User: How does an antibody grip a largely helical surface where lysines and arginines crowd around a few hydrophobic side chains? That is the problem at this site on the bacterial mRNA interferase toxin YafQ.

Target: MLTPIRSSTFKADVKRQKKRGKDLNKLKVLIELLIKEEQIPADYVDHPLIGNWRGYRDAHIEGDWLLIYKITGQELKLARTGSHQDIFSQY

Starting antibody Fv: VH: QITLKESGPTLVKPTQTLTLTCTVSGFSLTDDAINWIRQPPGKALEWLGVIFDNGQKRYNAAFMSRLTITKDNSKNQVVLTMNNMDPVDTATYYCARDSDDDKSPDEVYWGQGTLVTVSS VL: DIQMTQSPSSLSASVGDRVTITCKASQDIWDLLAWYQQKPGKAPKLLIYDADKRQTGVPDRFSGSGYGTDFTFTISSLQPEDIATYFCQQDLLQPLTFGQGTKLEIK

The two are predicted to dock like this:
Amino acid sequence: MLTPIRSSTFKADVKRQKKRGKDLNKLKVLIELLIKEEQIPADYVDHPLIGNWRGYRDAHIEGDWLLIYKITGQELKLARTGSHQDIFSQY
Amino acid sequence: QITLKESGPTLVKPTQTLTLTCTVSGFSLTDDAINWIRQPPGKALEWLGVIFDNGQKRYNAAFMSRLTITKDNSKNQVVLTMNNMDPVDTATYYCARDSDDDKSPDEVYWGQGTLVTVSS
Amino acid sequence: DIQMTQSPSSLSASVGDRVTITCKASQDIWDLLAWYQQKPGKAPKLLIYDADKRQTGVPDRFSGSGYGTDFTFTISSLQPEDIATYFCQQDLLQPLTFGQGTKLEIK
């Protein structure tokens, strides 16, 4: 079982998605799969990221709702959650 | 300064429809969700439902068949409508904003509440 | 639905005592738990959010701790003005759910 680590940015991201009316149970289910180190269903389109996010993975909870995470040793680092624009936008 | 205030009738007869208005100030309804919560006398709080910043709604399944929440962003108002009131619906009704934001010492994210009595 | 179970249901203590109230969630709610104070005839007042963060203007004697399912609320040195009912609220999943409350009295 992995130990989940939630950044302050991740906590803010979760509250933003909650205010948007997203079903946080869908996020919770995915995090539980990751904590238990279970196979991630193909529908999540789980894949590695590149560039500035090297070492992180992207899983799609639904539509344009992502979880950005990294597994290091026994830790599950929960970095971001939200839309592509929320996570990857630049000015 | 964030404020929320519930207004509406304080006495309703059984079978009538309750309509309550939550008037907000100090923030925009396009930025935050508003919850409706009630407290029967001497009992625990019960969450009724929420209207989100984008206008989507969720209702507690226990009340879903008789509950409607709407809002008017330009008037800073959220409206609760509950049909077919019964004496067991006697409670203080609150509107509330999310509990996770910073506040000044004089601010609460809850309205003051309005007691609604349902009796003949 | 996430059930919130609070204990004790009532508590009697003296001024200066340390008071501890617990809240248990029926499933993992991370740290999305709030503690409220409610005085008779008044709206609930938020004291603690995100399990352990004091709301602005809340005295240092109020604190919270916990993660997951087991949460603790503490008044380090009870004051006369702390007579109230205290309750927890989970803020992860809808319907939002509340503890049944702990009525705190001064001996």

Expert: It has to balance burying surface against the cost of stripping water from charged groups. Every structure and outcome here comes from prediction rather than measurement. Numbering is sequential along each chain, and each mutant is built on and compared with the best design so far.

User: What does light-chain Q55A do?

Expert: Q55, in CDR-L2, has no consistent contact with the target. The substitution is predicted to be neutral and is not kept. Alanine makes no steady contact either. Elsewhere, heavy-chain D102 gains a salt bridge to target R16, while heavy-chain N54 loses a hydrogen bond to the target's R20 backbone.

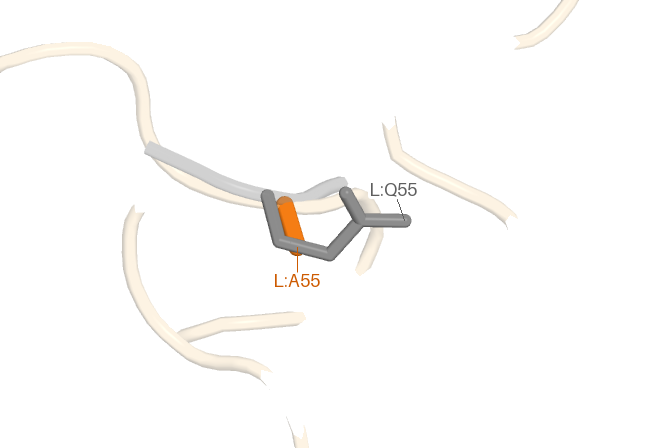
Light-chain Q55A, with the old side chain gray and the new one orange; target residues, blue in close-ups, are too distant to appear. The close-ups each come from a single predicted structure, whose polar contacts are dashed; the text goes by what most predictions agree on, which may be fewer bonds.

User: And light-chain D50S?

Expert: This CDR-L2 aspartate forms a salt bridge with target K15. Serine is computed to be unfavorable. No reliable pose emerges, but losing the charge pair is a plausible cause.

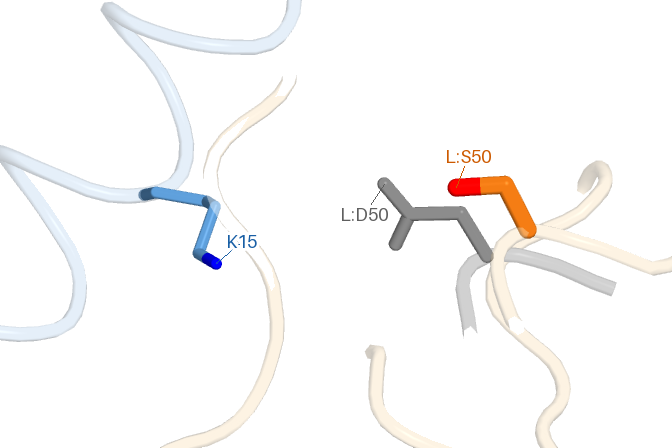
Light-chain D50S beside target K15.

User: What about light-chain W30M?

Expert: W30, in CDR-L1, lies against target R6, L27, K28 and I31. Methionine is predicted to be strongly deleterious. The complex cannot be placed with confidence, suggesting that a flexible hydrophobic chain cannot replace the broad indole ring.

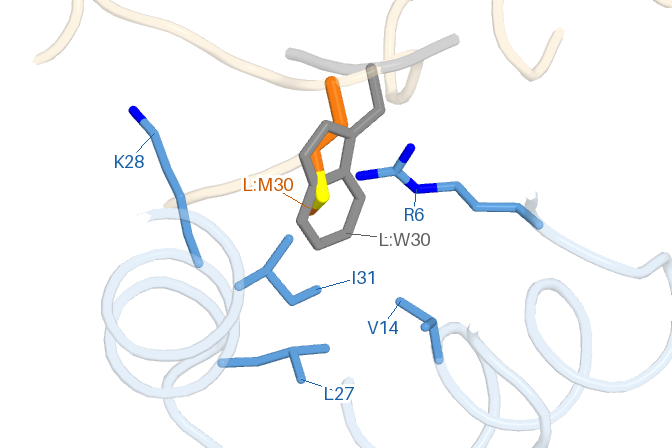
Light-chain W30M with target R6, V14, L27, K28 and I31.

User: How does light-chain W30D compare?

Expert: Replacing the same ring with aspartate is computed to be highly unfavorable, with no dependable pose. Despite the basic neighbors, a small carboxylate probably suits target L27 and I31 poorly.

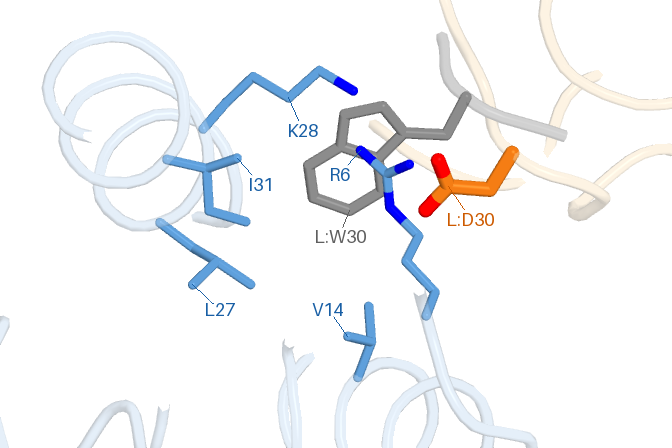
Light-chain W30D with target R6, V14, L27, K28 and I31.

User: And light-chain W30Q?

Expert: Glutamine offers that patch an uncharged amide, and is predicted to be strongly deleterious. The pose is again uncertain. Hydrophobic, acidic and polar replacements all fall short, so the large, flat ring seems to matter.

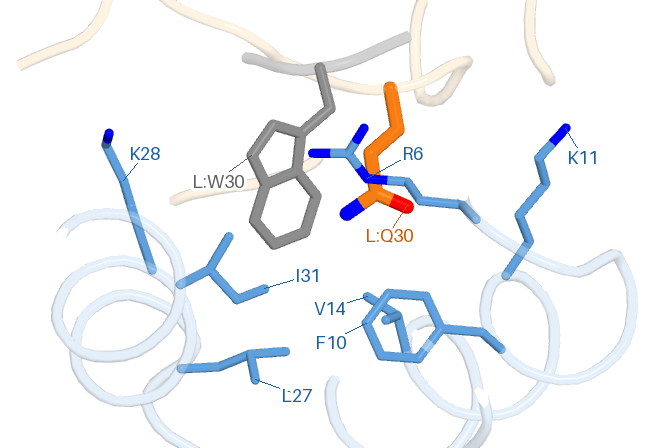
Light-chain W30Q among target residues including R6, L27, K28 and I31.

User: What happens with light-chain L92F?

Expert: L92, in CDR-L3, rests against target L24 and K28. Phenylalanine is predicted to be strongly beneficial, and this mutant becomes the best design so far. The ring keeps the same partners, probably covering the leucine and the lysine's hydrocarbon stem more fully.

Heavy-chain D32 also settles against target K19, and heavy-chain D53 gains contact with target R20 and a backbone-to-backbone hydrogen bond with K19. Heavy-chain N54 and light-chain Q27 lose their hydrogen bonds, and light-chain W30 leaves target R6.

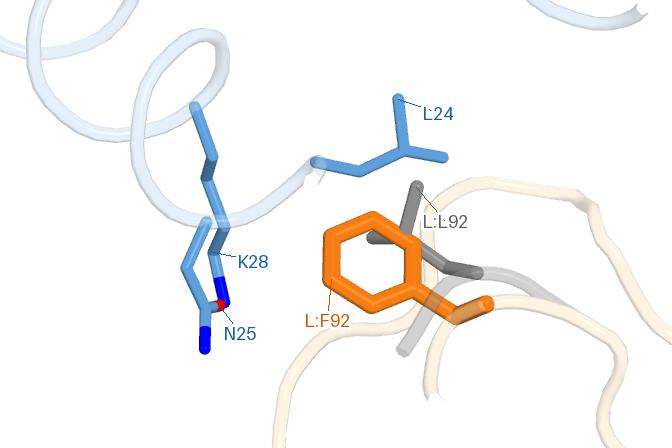
Light-chain L92F with target L24, N25 and K28.

User: What about heavy-chain F52Y?

Expert: F52, in CDR-H2, covers target K19, R20 and G21. Adding a hydroxyl is computed to be highly unfavorable. Tyrosine retains K19 and G21 but loses R20, and the new heavy-chain D32 and D53 contacts disappear. The hydroxyl may displace the loop, a cost that a new backbone hydrogen bond between heavy-chain S99 and target K19 apparently cannot offset.

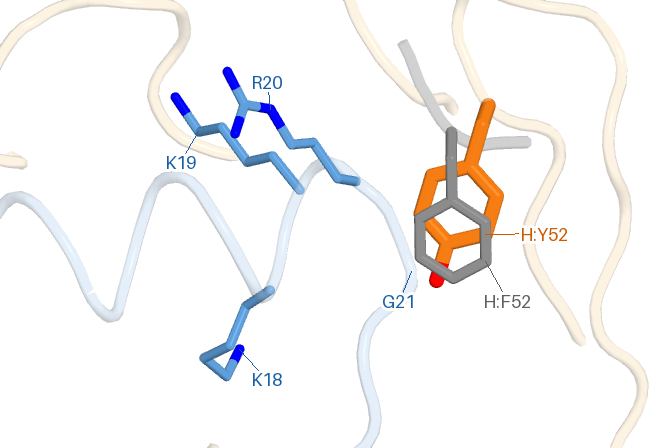
Heavy-chain F52Y with target K18, K19, R20 and G21.

User: And light-chain L96Y?

Expert: L96, in CDR-L3, has no stable target partner. The substitution is predicted to be strongly deleterious. Tyrosine only grazes target K18, while heavy-chain D32, F52 and D53 lose contacts around target K19 and R20. Its bulk may disturb how the neighboring loops sit.

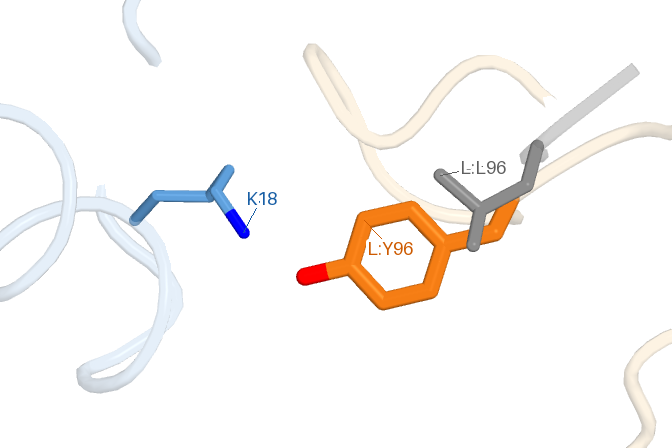
Light-chain L96Y near target K18.

User: What does heavy-chain D101E do?

Expert: D101, in CDR-H3, just brushes target K15. Lengthening it is computed to be unfavorable. Glutamate finds no steady partner, and so small a contact change does not explain the result.

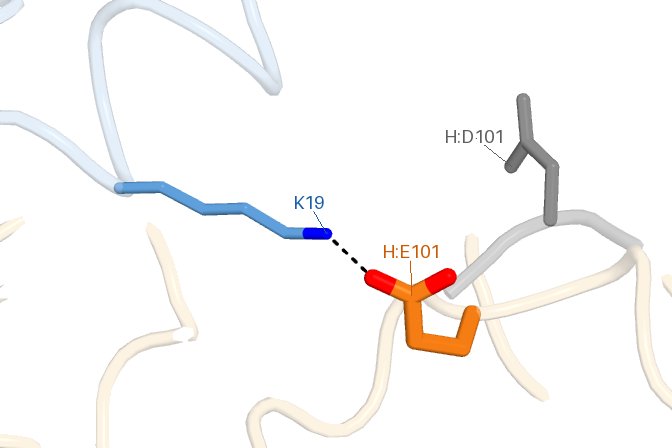
Heavy-chain D101E near target K19, with the old binder overlaid on the new pose.

User: And heavy-chain D32M?

Expert: D32, in CDR-H1, lies against target K19 and forms a salt bridge with it. Methionine is predicted to be deleterious. It makes no lasting contact, and heavy-chain D53 also lets go of the target. Contacts gained elsewhere, including a salt bridge from heavy-chain D102 to target R16, seem not to repay these losses.

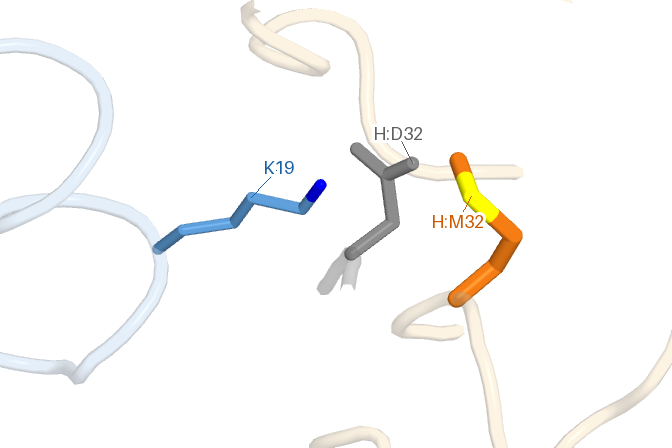
Heavy-chain D32M beside target K19.

User: How about heavy-chain K103Y?

Expert: K103, in CDR-H3, does not consistently touch the target. Tyrosine here is computed to be highly unfavorable. It reaches target A12, and heavy-chain D102 and D106 pair with target R16 and K15. However, heavy-chain D53 loses its contacts and light-chain D28 loses its backbone hydrogen bond with target K28, so the new interactions may come at the price of a poorer overall fit.

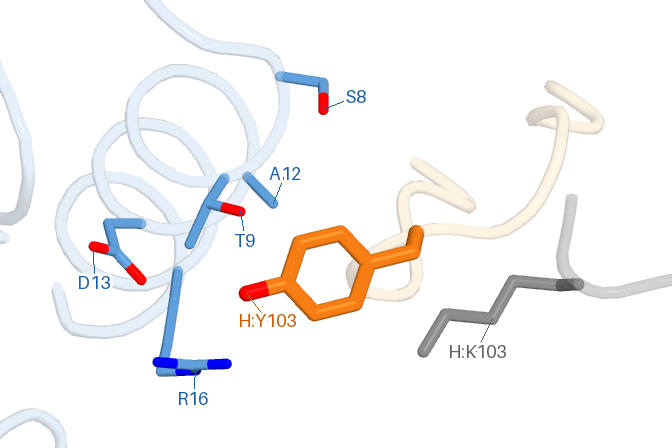
Heavy-chain K103Y near target A12, D13 and R16, with the old binder overlaid on the new pose.

User: What about light-chain D91L?

Expert: D91, in CDR-L3, holds target K18 through a salt bridge and a backbone hydrogen bond. Leucine is predicted to be beneficial, and joins L92F in the best design so far. The backbone bond survives, and heavy-chain D100 now pairs with K18. With another acid serving that lysine, the binder may be spared the cost of desolvating D91.

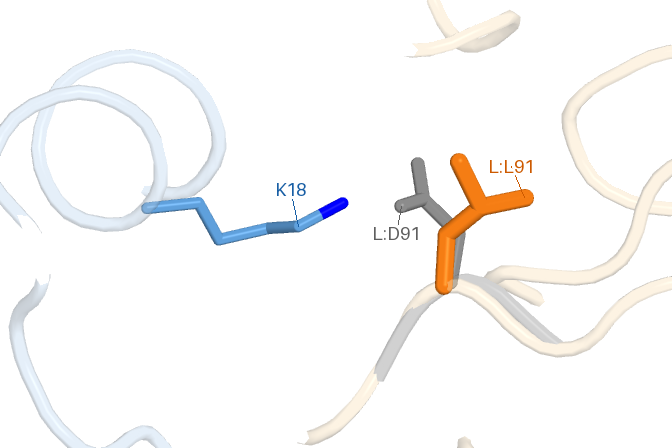
Light-chain D91L beside target K18.

User: How does heavy-chain F52Y fare on this background?

Expert: F52 still covers target K19, R20 and G21. Tyrosine is again predicted to be strongly deleterious, this time without a trustworthy pose. Both results suggest that the hydroxyl is hard to accommodate.

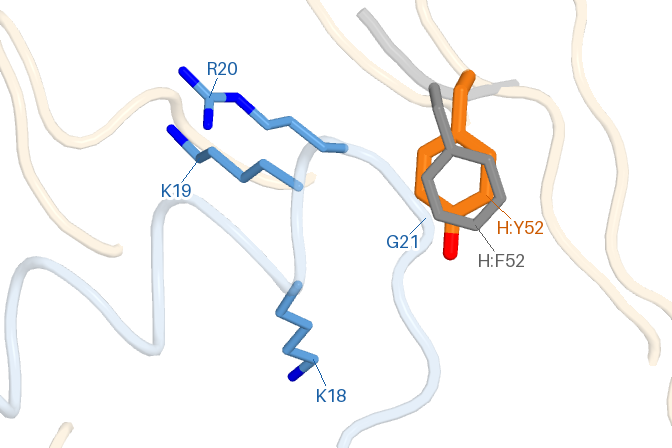
Heavy-chain F52Y with target K18, K19, R20 and G21.

User: And heavy-chain D101E on this background?

Expert: D101 now forms a salt bridge with target K19. The substitution is predicted to be neutral and is not kept. Glutamate loses that bridge and merely skims target K15. The contacts do not explain why it is tolerated here but not earlier.

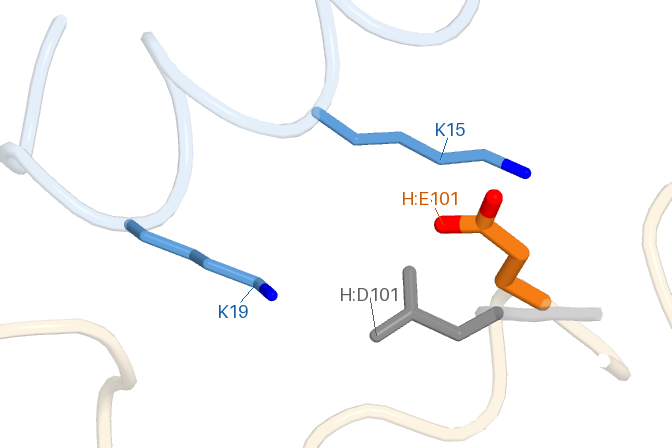
Heavy-chain D101E with target K15 and K19.

User: What does heavy-chain D31W do?

Expert: This CDR-H1 aspartate makes only glancing contact with target K19. Tryptophan is computed to be highly unfavorable. It engages K19 no better, and heavy-chain D53 loses contact with target R20. Added bulk or lost negative charge could be responsible, though the contacts say little.

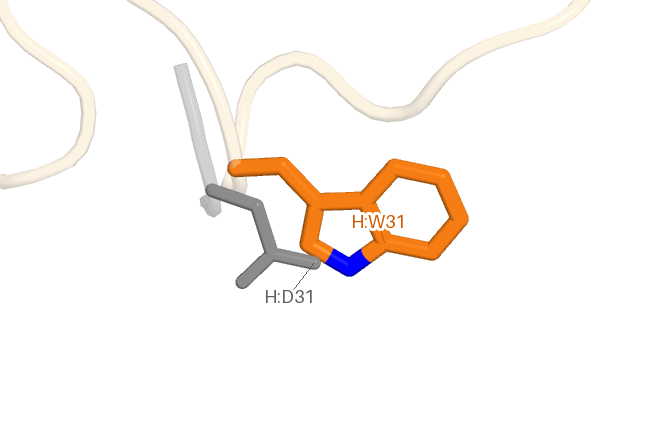
Heavy-chain D31W, with no target residue near enough to be drawn.

User: And light-chain D28N?

Expert: D28, in CDR-L1, rests against target K28 and shares a backbone hydrogen bond with it, but sits near the like-charged target E32. Asparagine is predicted to be strongly deleterious. It keeps only the hydrogen bond, and heavy-chain F52 and D53 lose contacts around target K19 and R20, despite new polar contacts elsewhere. Attraction to this basic surface may outweigh the local repulsion.

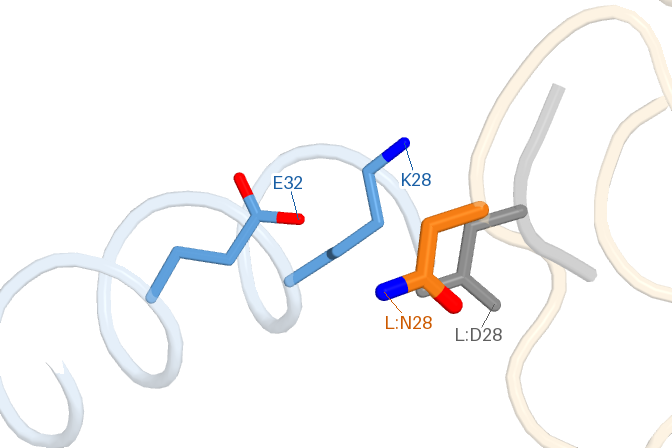
Light-chain D28N with target K28 and E32.

User: What about heavy-chain D53A?

Expert: D53, in CDR-H2, touches target R20 and bonds backbone to backbone with target K19. Alanine is predicted to be neutral, so aspartate stays. The R20 contact goes but the hydrogen bond remains, suggesting that the main chain matters more here than the side chain.

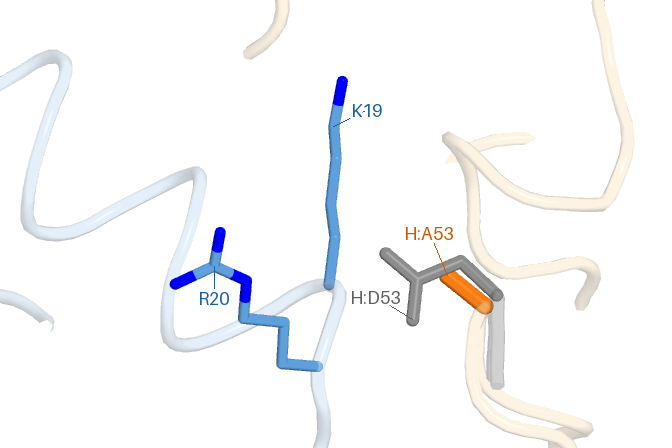
Heavy-chain D53A with target K19 and R20.

User: Which design is best overall, and what does this target want?

Expert: Light-chain D91L+L92F is computed to be far more favorable than the start, with a confidently predicted interface.

Final design: VH: QITLKESGPTLVKPTQTLTLTCTVSGFSLTDDAINWIRQPPGKALEWLGVIFDNGQKRYNAAFMSRLTITKDNSKNQVVLTMNNMDPVDTATYYCARDSDDDKSPDEVYWGQGTLVTVSS VL: DIQMTQSPSSLSASVGDRVTITCKASQDIWDLLAWYQQKPGKAPKLLIYDADKRQTGVPDRFSGSGYGTDFTFTISSLQPEDIATYFCQQLFLQPLTFGQGTKLEIK

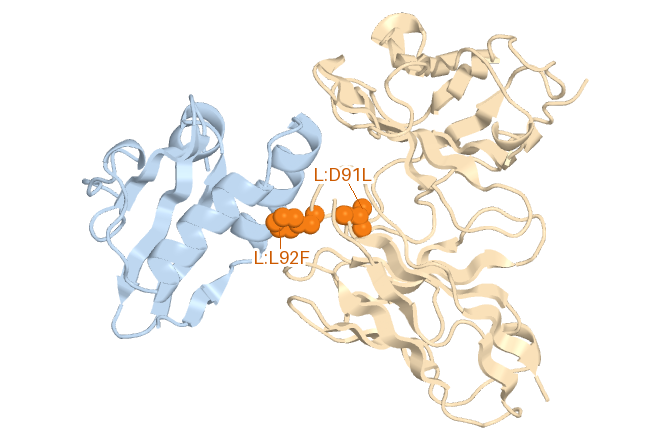
The final complex, with the target pale blue, the binder pale orange and the side chains of light-chain D91L+L92F as orange spheres.

The predictions favor aromatic anchors flanked by acids. Light-chain W30 and F92 cover the target's L24, L27, K28 and I31 patch, while heavy-chain F52 covers target K19 to G21. Aspartate is preferred at light-chain 28 and 50 and heavy-chain 32, facing target K28, K15 and K19 respectively. Not every acid is needed: light-chain 91 does better as leucine, with heavy-chain D100 pairing with target K18, and heavy-chain 53 tolerates alanine.

The predictions argue against replacing light-chain W30 with smaller side chains, adding a hydroxyl to heavy-chain F52, or placing large aromatics at light-chain 96 or heavy-chain 31 and 103, where the original residues hardly engage the target.